The target was glutathione peroxidase from Halteria grandinella.

Target sequence: MDTLKNSFHHYSAIDIDGNPISTLGSILPGKKCIMVVNVASRCGLTNIHYTQMTQLYKDYKEQGLEIIAYPCNQFGGQEPGTNSEIKEFAQKKYGAEYPIMGKVDVNGANEAEVYKFMKAGTLPKVKQVHWNFGKFLVNGRGQVLSYHHPQTMPLDMIDDIKNCLKD

Starting nanobody (VHH), numbered sequentially along the chain: QVQLVESGGGLVQAGDSLRLSCAASGRYDFLFLMGWFRQAPGKERERVASIDMFGGGTDYADSVKGRFTISRDNAKRTLYLQMNTLKPEDTAVYYCAAGYGTEFQYWGQGTQVTVSS

Predicted complex (target, then binder):
């Protein structure tokens, strides 16, 4: 199997319900910009990020925005729940309607391959995701455009998202 | 580098309160996690509480829940531990710790808290 891919679309995942996704492109027909975010339920940034991601999705989904959330427990142990608990938290409390994947590592020896790809694809390269709520923007061709630090709020990225939608 | 200096320890009676402080110097902006640990004589060091840089994300050992409160003032680069209703079992050296990611890389020298019965 090829361990390096040239597009986000070619990577696999397991969704939060445990269903395999053989290629991420298969859940992205017609999408022009993908915001990929590692999430946690017990972080000081959780409420503002989930709230603003729901608003962004509502406002830009029909223009081709997709959001893909990857739960991750690597930062302060702040995502300790099961996939079922994480799904309920995101969907019931915050109205998350975008795809949520099963919990993964985003740094280190067991990092998800798609995170290795995205970190290598930014300019400058991201050596490690910094904390909960690191955000990558990926264009409709599956090319990584940018990484946004956890302290950058989703609504502060609107211009970057608009540019990503046109790319 | 980061340096951490604790203060506020002392000798108190059971039921009293104390507030510990930890001043951080150096590269503060990357200290996404800070916490308090303690070590009683002859015991292993244990986590007491931790807090993230973003105004939430607190965690407490069961033995201190409801009695201790961790807080953090990023403008002052200071970590606090408010310890209420102290018990003799809380007697220990208390250490400030800070780090990047999931681990604590930086440690203070410790401050002694002694709770007499």
């Amino acid at each position: 199997m090829d361990t390096l891919k040239n597009s986000f679309h070619h990577y696999s995942a397991i969704d939060i319900d445990g269903n395999p996704i053989s290629t991420l492109g298969s859940i992205l027909p017609g999408k022009k910009c993908i915001m990929v975010v590692n999430v946690a339920s017990r972080c000081g940034l959780t409420n503002i990020h989930y709230t603003q991601m729901t608003q962004l999705y509502k406002d830009y989904k029909e223009q081709g925005l997709e959001i893909i959330a990857y739960p991750c427990n690597q930062f302060g142990g702040q995502e300790p729940g099961t996939n079922s608990e994480i799904k309920e938290f995101a969907q019931k409390k915050y109205g998350a309607e975008y795809p949520i994947m099963g919990k993964v590592d985003v740094n280190g020896a067991n990092e998800a391959e798609v995170y290795k790809f995205m970190k290598a694809g930014t300019l400058p390269k991201v050596k490690q995701v910094h904390w909960n709520f690191g955000k990558f923007l990926v264009n409709g061709r599956g090319q990584v455009l940018s990484y946004h630090h956890p302290q950058t709020m989703p609504l502060d990225m609107i211009d970057d998202i608009k540019n990503c939608l046109k790319d | 580098q980061v340096q951490l200096v604790e203060s506020g320890g002392g000798l108190v009676q059971a039921g009293d309160s104390l507030r510990l402080s930890c001043a951080a110097s150096g590269r503060y902006d990357f200290l996404f996690l800070m916490g308090w640990f303690r070590q009683a004589p002859g015991k292993e060091r244990e986590r007491v509480a931790s807090i993230d840089m973003f105004g939430g994300g607190t965690d407490y050992a069961d033995s201190v829940k409801g009695r201790f409160t961790i807080s953090r003032d990023n403008a002052k680069r200071t970590l606090y531990l408010q310890m209420n209703t102290l018990k003799p079992e809380d007697t220990a050296v208390y250490y400030c710790a800070a780090g990047y990611g999931t681990e604590f890389q930086y440690w203070g020298q410790g401050t002694q808290v002694t709770v007499s019965s």

All structures were computer models, and every effect on binding was predicted from them rather than measured.

## Mutant 1: Asp52Glu

Asp52Glu, in CDR2 of the binder, sent predicted binding far below that of the parent, here the starting design. Asp52 had hydrogen-bonded to the target's Gln78 and to the backbone of its Gly44, whereas the mutant could not be placed reliably on the target. Glutamate keeps the charge but adds a methylene group, which suggested that side-chain length mattered here. The aspartate was kept.

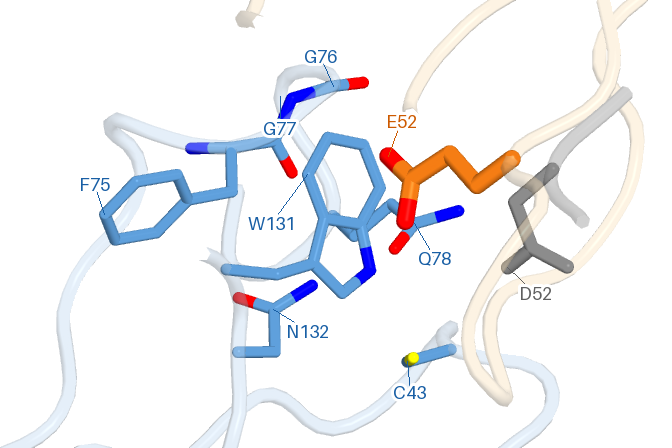
Asp52Glu overlaid on the parent's pose near target Gln78 and Trp131, with the old side chain in gray, the new one in orange and target residues in blue. In every panel, a dashed line is a polar contact in that particular model; a bond that most other predictions lack is treated as absent in the text.

## Mutant 2: Phe32Tyr

With Phe32Tyr in CDR1, recognition of the target was predicted to improve. Phe32 had rested against target His130 and Trp131. Tyrosine preserved that packing, extended it to Pro150 and Gln151, and formed a hydrogen bond with Gln151. The added hydroxyl probably helped by reaching a polar partner without sacrificing the ring contacts.

Elsewhere, the binder's Phe30, Asp52 and Phe54 gained packing against target His149, Trp131 and Cys43, respectively, while Asp52 lost its bond to the Gly44 backbone. This mutant became the parent.

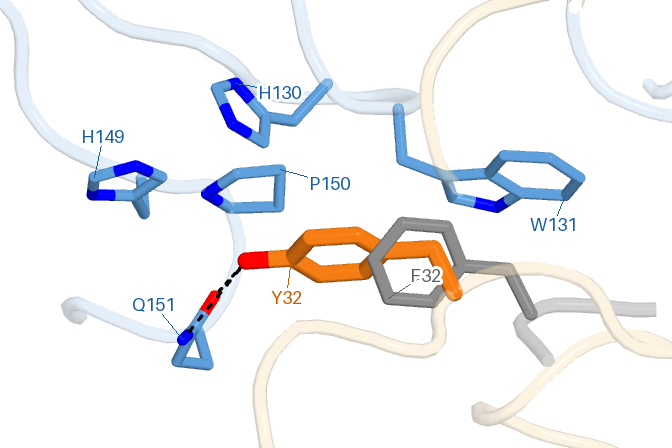
Phe32Tyr beside target His130, Trp131, Pro150 and Gln151.

## Mutant 3: Phe30Asp

In the Phe30Asp mutant, predicted recognition was far poorer than in the parent. The CDR1 phenylalanine had lain against target His149, and with aspartate no dependable binding arrangement emerged. A small carboxylate, costly to strip of water, was presumably a poor substitute for a broad aromatic surface, even beside a histidine. The mutation was discarded.

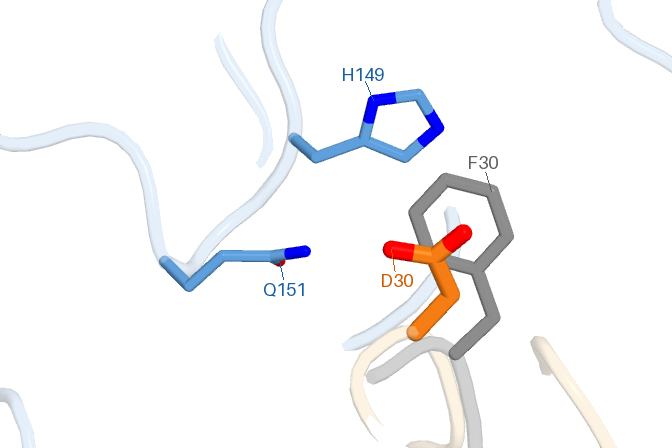
Phe30Asp overlaid on the parent's pose, with target His149 and Gln151.

## Mutant 4: Gly101Tyr

The next mutation was Gly101Tyr in CDR3, and the result was a much looser predicted binder than the parent. Gly101 had formed a backbone-to-backbone hydrogen bond with target His130, but the mutant's position on the target was uncertain. Such a bond draws the main chains close together, and glycine's small size and conformational freedom may have suited that approach. Glycine stayed.

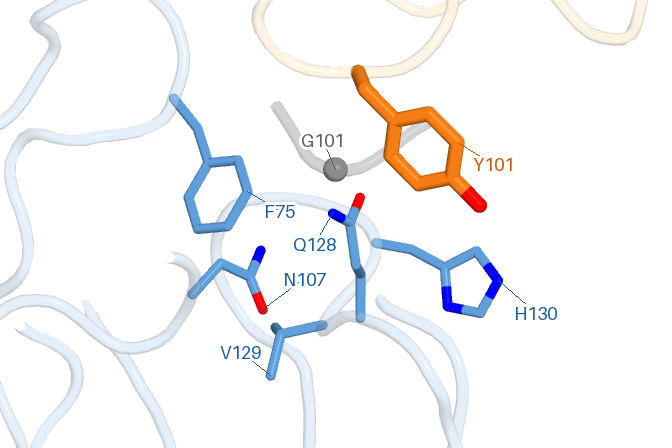
Gly101Tyr near target Gln128, Val129 and His130.

## Mutant 5: Asp52Glu

Asp52Glu, now on the binder carrying Tyr32, lowered computed binding sharply. In this parent, Asp52 hydrogen-bonded to target Gln78 and packed against Trp131. The glutamate version gave no trustworthy model of the complex, so the added contacts in CDR1 apparently did not make the longer acid acceptable. The parent was unchanged.

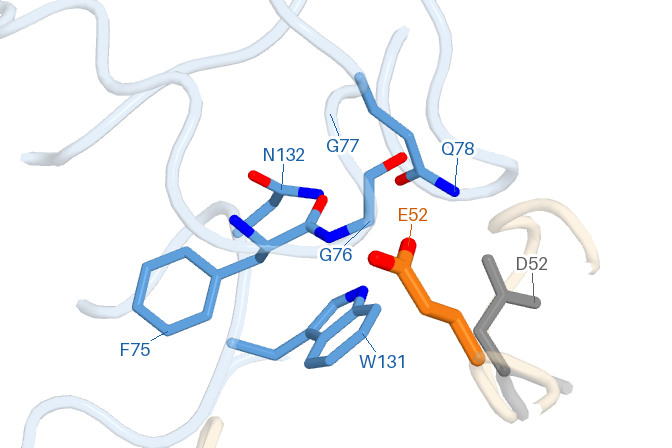
Asp52Glu superimposed on the parent's pose near target Phe75, Gln78 and Trp131.

## Mutant 6: Asp52Met

When Asp52Met was made, recognition was predicted to deteriorate severely. No convincing docked structure remained to compare with the aspartate's contacts at target Gln78 and Trp131. Methionine can pack well against tryptophan, but it is longer than aspartate and a poor hydrogen-bond partner. Either difference could have contributed, although extra length was the feature it shared with glutamate. Asp52 was retained.

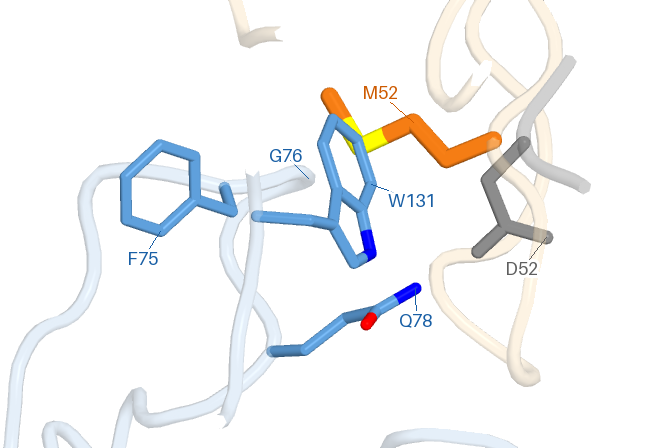
Asp52Met overlaid on the parent's pose, with target Phe75, Gly76, Gln78 and Trp131.

## Mutant 7: Gly101Phe

In the Gly101Phe mutant, modelled recognition fell far short of the parent's. Where glycine had bonded to the main chain of target His130, phenylalanine left the binding mode unresolved. Because this ring lacks a hydroxyl, the earlier tyrosine result was unlikely to stem from that group alone. The mutation was not carried forward.

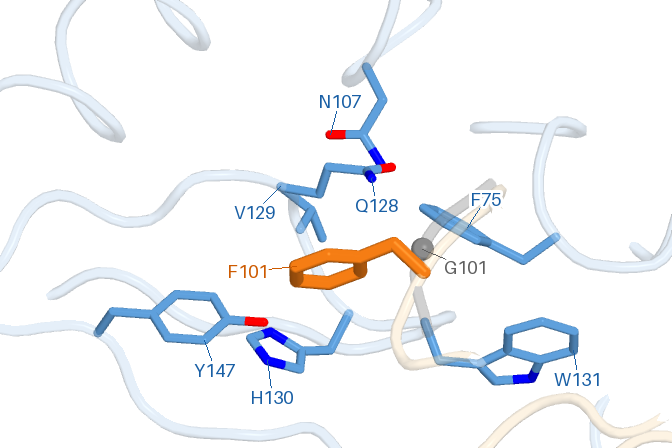
Gly101Phe superimposed on the parent's pose near target Gln128, Val129, His130 and Trp131.

## Mutant 8: Tyr100Gln

Tyr100Gln in CDR3 was evaluated next, and the mutant was predicted to bind far more loosely than the parent. Tyr100 had packed against target His130, which glutamine only grazed. The binder also lost the backbone hydrogen bonds from Gly101 to target His130 and from Thr102 to target Gln128, along with the contact between Phe54 and target Cys43. The aromatic ring therefore seemed to help hold the neighbouring loop in place, and it was kept.

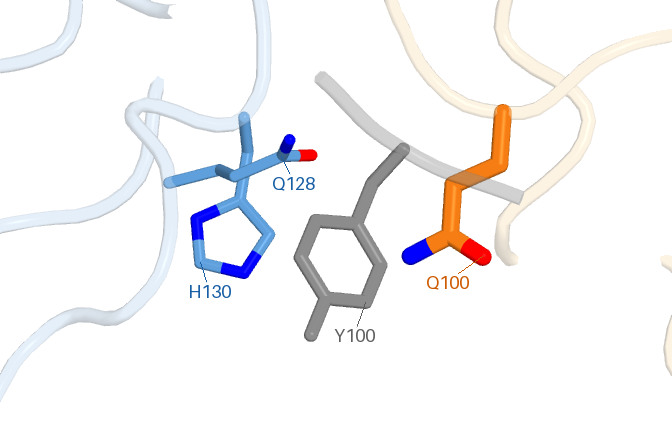
Tyr100Gln beside target Gln128 and His130.

## Mutant 9: Gly101Ser

Gly101Ser on the binder brought a steep drop in predicted binding relative to the parent. Glycine's backbone bond to target His130 could not be followed into the mutant, which had no well-defined placement. Serine is small and polar, so aromatic bulk could not be the whole difficulty at this position. A need for glycine's backbone freedom was a plausible reading, and the parent stood.

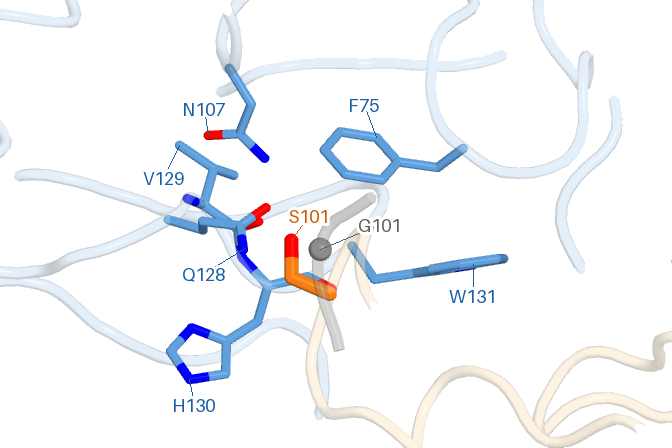
Gly101Ser overlaid on the parent's pose near target Asn107, Gln128, Val129 and His130.

## Mutant 10: Tyr32Asn

With Tyr32Asn in CDR1, recognition was expected to deteriorate greatly. Tyr32 had spanned target His130, Trp131, Pro150 and Gln151 and hydrogen-bonded to the last of these, while the mutant yielded no reliable complex. Asparagine can form hydrogen bonds too, but it probably lacked both the reach and the flat packing surface that this site favored. Tyrosine remained.

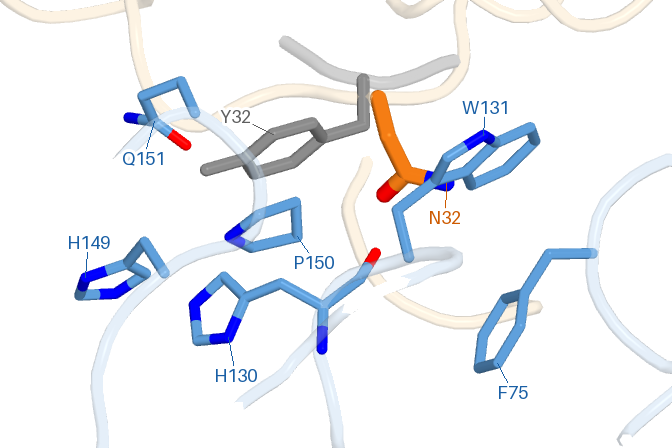
Tyr32Asn superimposed on the parent's pose, with target His130, Trp131, Pro150 and Gln151.

## Mutant 11: Thr102Val

In the Thr102Val mutant, computed recognition was much poorer than in the parent. This CDR3 threonine had packed against target Gln74 and Phe75 and bonded to Gln128 through both backbone and side chain. With valine, the binder's orientation was in doubt. Replacing the hydroxyl with a methyl group preserves the branched shape, and may have left bulk in a polar setting without a compensating hydrogen bond. The mutation was dropped.

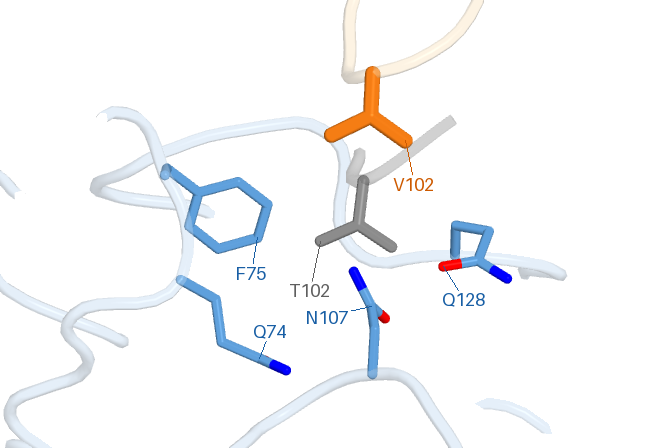
Thr102Val among target Gln74, Phe75, Asn107 and Gln128.

## Mutant 12: Thr102Gly

The mutation examined next was Thr102Gly, and it gave a tighter predicted binder than the parent. Glycine gave up threonine's hydrogen bonds to target Gln128 and only brushed Gln74, Phe75, His130 and Trp131. Packing was also lost between binder Phe54 and target Cys43, and between binder Glu103 and target Gln128.

These contacts did not explain the gain. One possibility, consistent with the valine result, was that removing a branched side chain let CDR3 settle with less strain. This mutant, carrying Tyr32 and Gly102, became the parent.

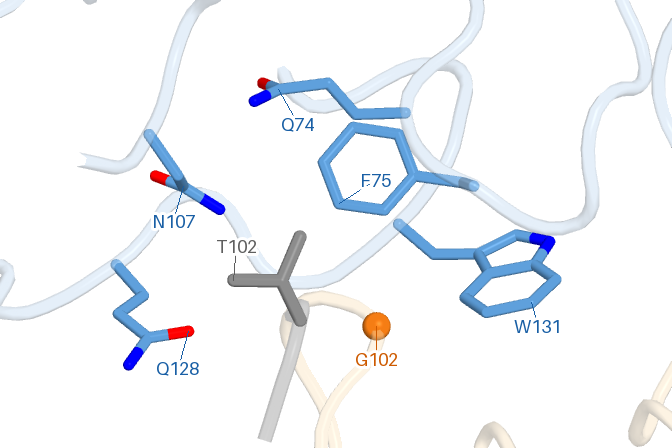
Thr102Gly among target Gln74, Phe75, Gln128 and Trp131.

## Mutant 13: Phe54Ser

Phe54Ser, in the binder's CDR2, left predicted binding far below that of the new parent. The phenyl ring had covered target Gly44, Leu45 and Trp131, whereas serine made no lasting contact with the target. The likely cost was the uncovering of a largely nonpolar patch that a short, polar side chain could not reach. Phe54 was kept.

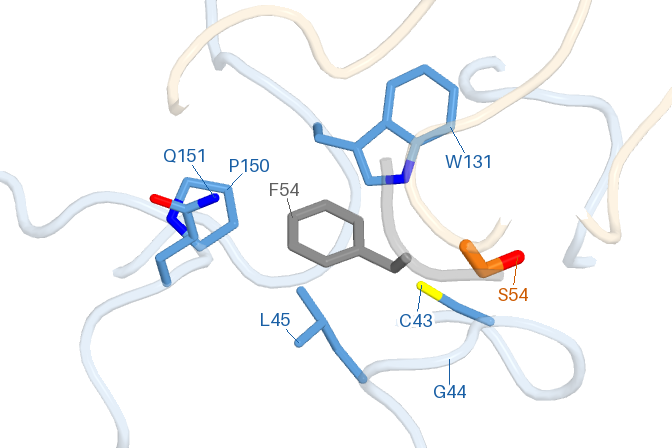
Phe54Ser near target Gly44, Leu45 and Trp131.

## Mutant 14: Asp52Glu

When Asp52Glu was made in the Gly102 parent, recognition was predicted to worsen greatly. This time glutamate reproduced the aspartate's interactions, bonding to target Gln78 and packing against Trp131, so the contacts alone did not account for the loss. The longer side chain may have reached the same partners only with strain or a greater loss of mobility. Aspartate again stayed.

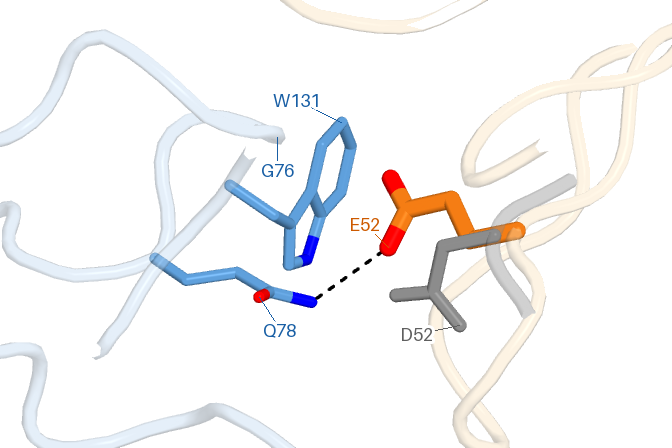
Asp52Glu beside target Gly76, Gln78 and Trp131.

## Mutant 15: Gly101Tyr

In the Gly101Tyr mutant of the same parent, predicted recognition was far poorer. Tyrosine kept the backbone bond to target His130 and added packing against Gln128, Val129 and His130, while binder Phe54 gained contact with target Gln151. However, binder Glu103 lost its hydrogen bond to target Gln128. The ring may have disturbed the fit of CDR3 by more than its new contacts repaid, and it was not adopted.

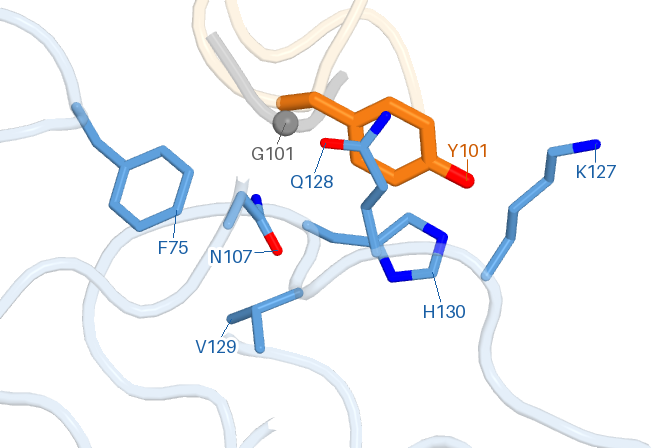
Gly101Tyr alongside target Lys127, Gln128, Val129 and His130.

## Mutant 16: Gly101Thr

Gly101Thr was then evaluated, and the resulting nanobody was predicted to bind much more loosely than the parent. Threonine lay against target Gln128, but the backbone bond to His130 disappeared, as did the bond from binder Glu103 to Gln128. As with tyrosine, a side chain here appeared to gain packing at the expense of the loop's polar interactions. Glycine was retained.

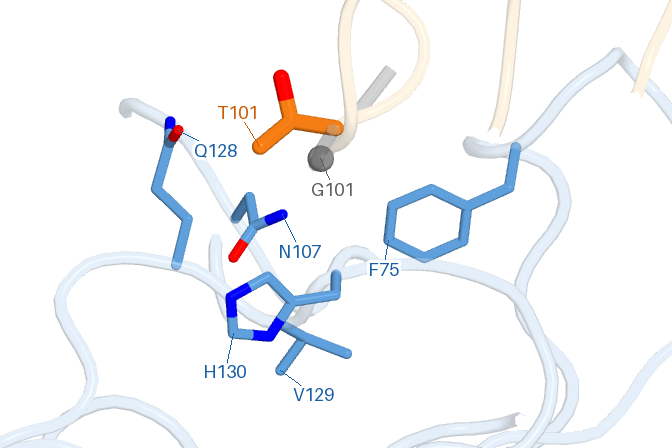
Gly101Thr near target Gln128, Val129 and His130.

## The final design and the target's preferences

The best design combined Phe32Tyr and Thr102Gly. It was predicted to bind far better than the starting nanobody, although confidence in its modelled interface was only moderate.

Final sequence: QVQLVESGGGLVQAGDSLRLSCAASGRYDFLYLMGWFRQAPGKERERVASIDMFGGGTDYADSVKGRFTISRDNAKRTLYLQMNTLKPEDTAVYYCAAGYGGEFQYWGQGTQVTVSS

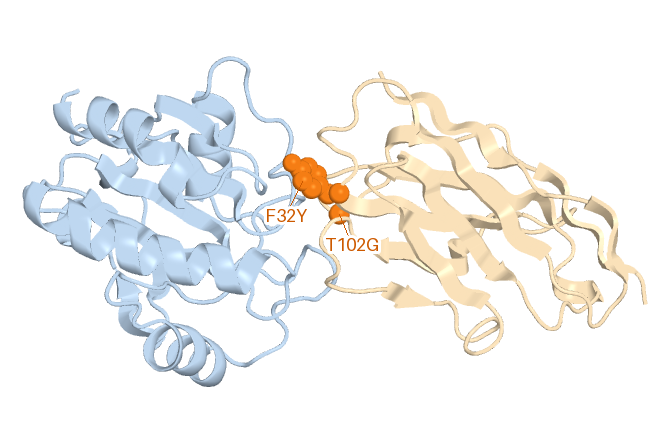
The whole final complex, with the target in pale blue, the binder in pale orange and the Phe32Tyr and Thr102Gly mutations as orange spheres.

The predictions favored a binder that set aromatic side chains around the target's His130 and Trp131. Binder Tyr32 touched both and hydrogen-bonded to Gln151, Tyr100 lay against His130, and Phe54 joined Trp131 to the Gly44 and Leu45 patch, while Phe30 covered His149 nearby. Smaller polar replacements were strongly disfavored at each of these binder positions. Binder Leu33 also packed against Trp131, and the Asp29 backbone bonded to Gln151, but neither was varied.

Elsewhere, the predictions favored compact residues. Binder position 52 was best as aspartate, bonded to target Gln78, with the longer glutamate and methionine to be avoided. In CDR3, Gly101 paired with the His130 backbone and tolerated none of the replacements tried, and Glu103 bonded to target Gln128. Between them, position 102 preferred glycine to threonine, and threonine to valine. At positions 101 and 102, the models favored a small, flexible segment over extra side-chain contact.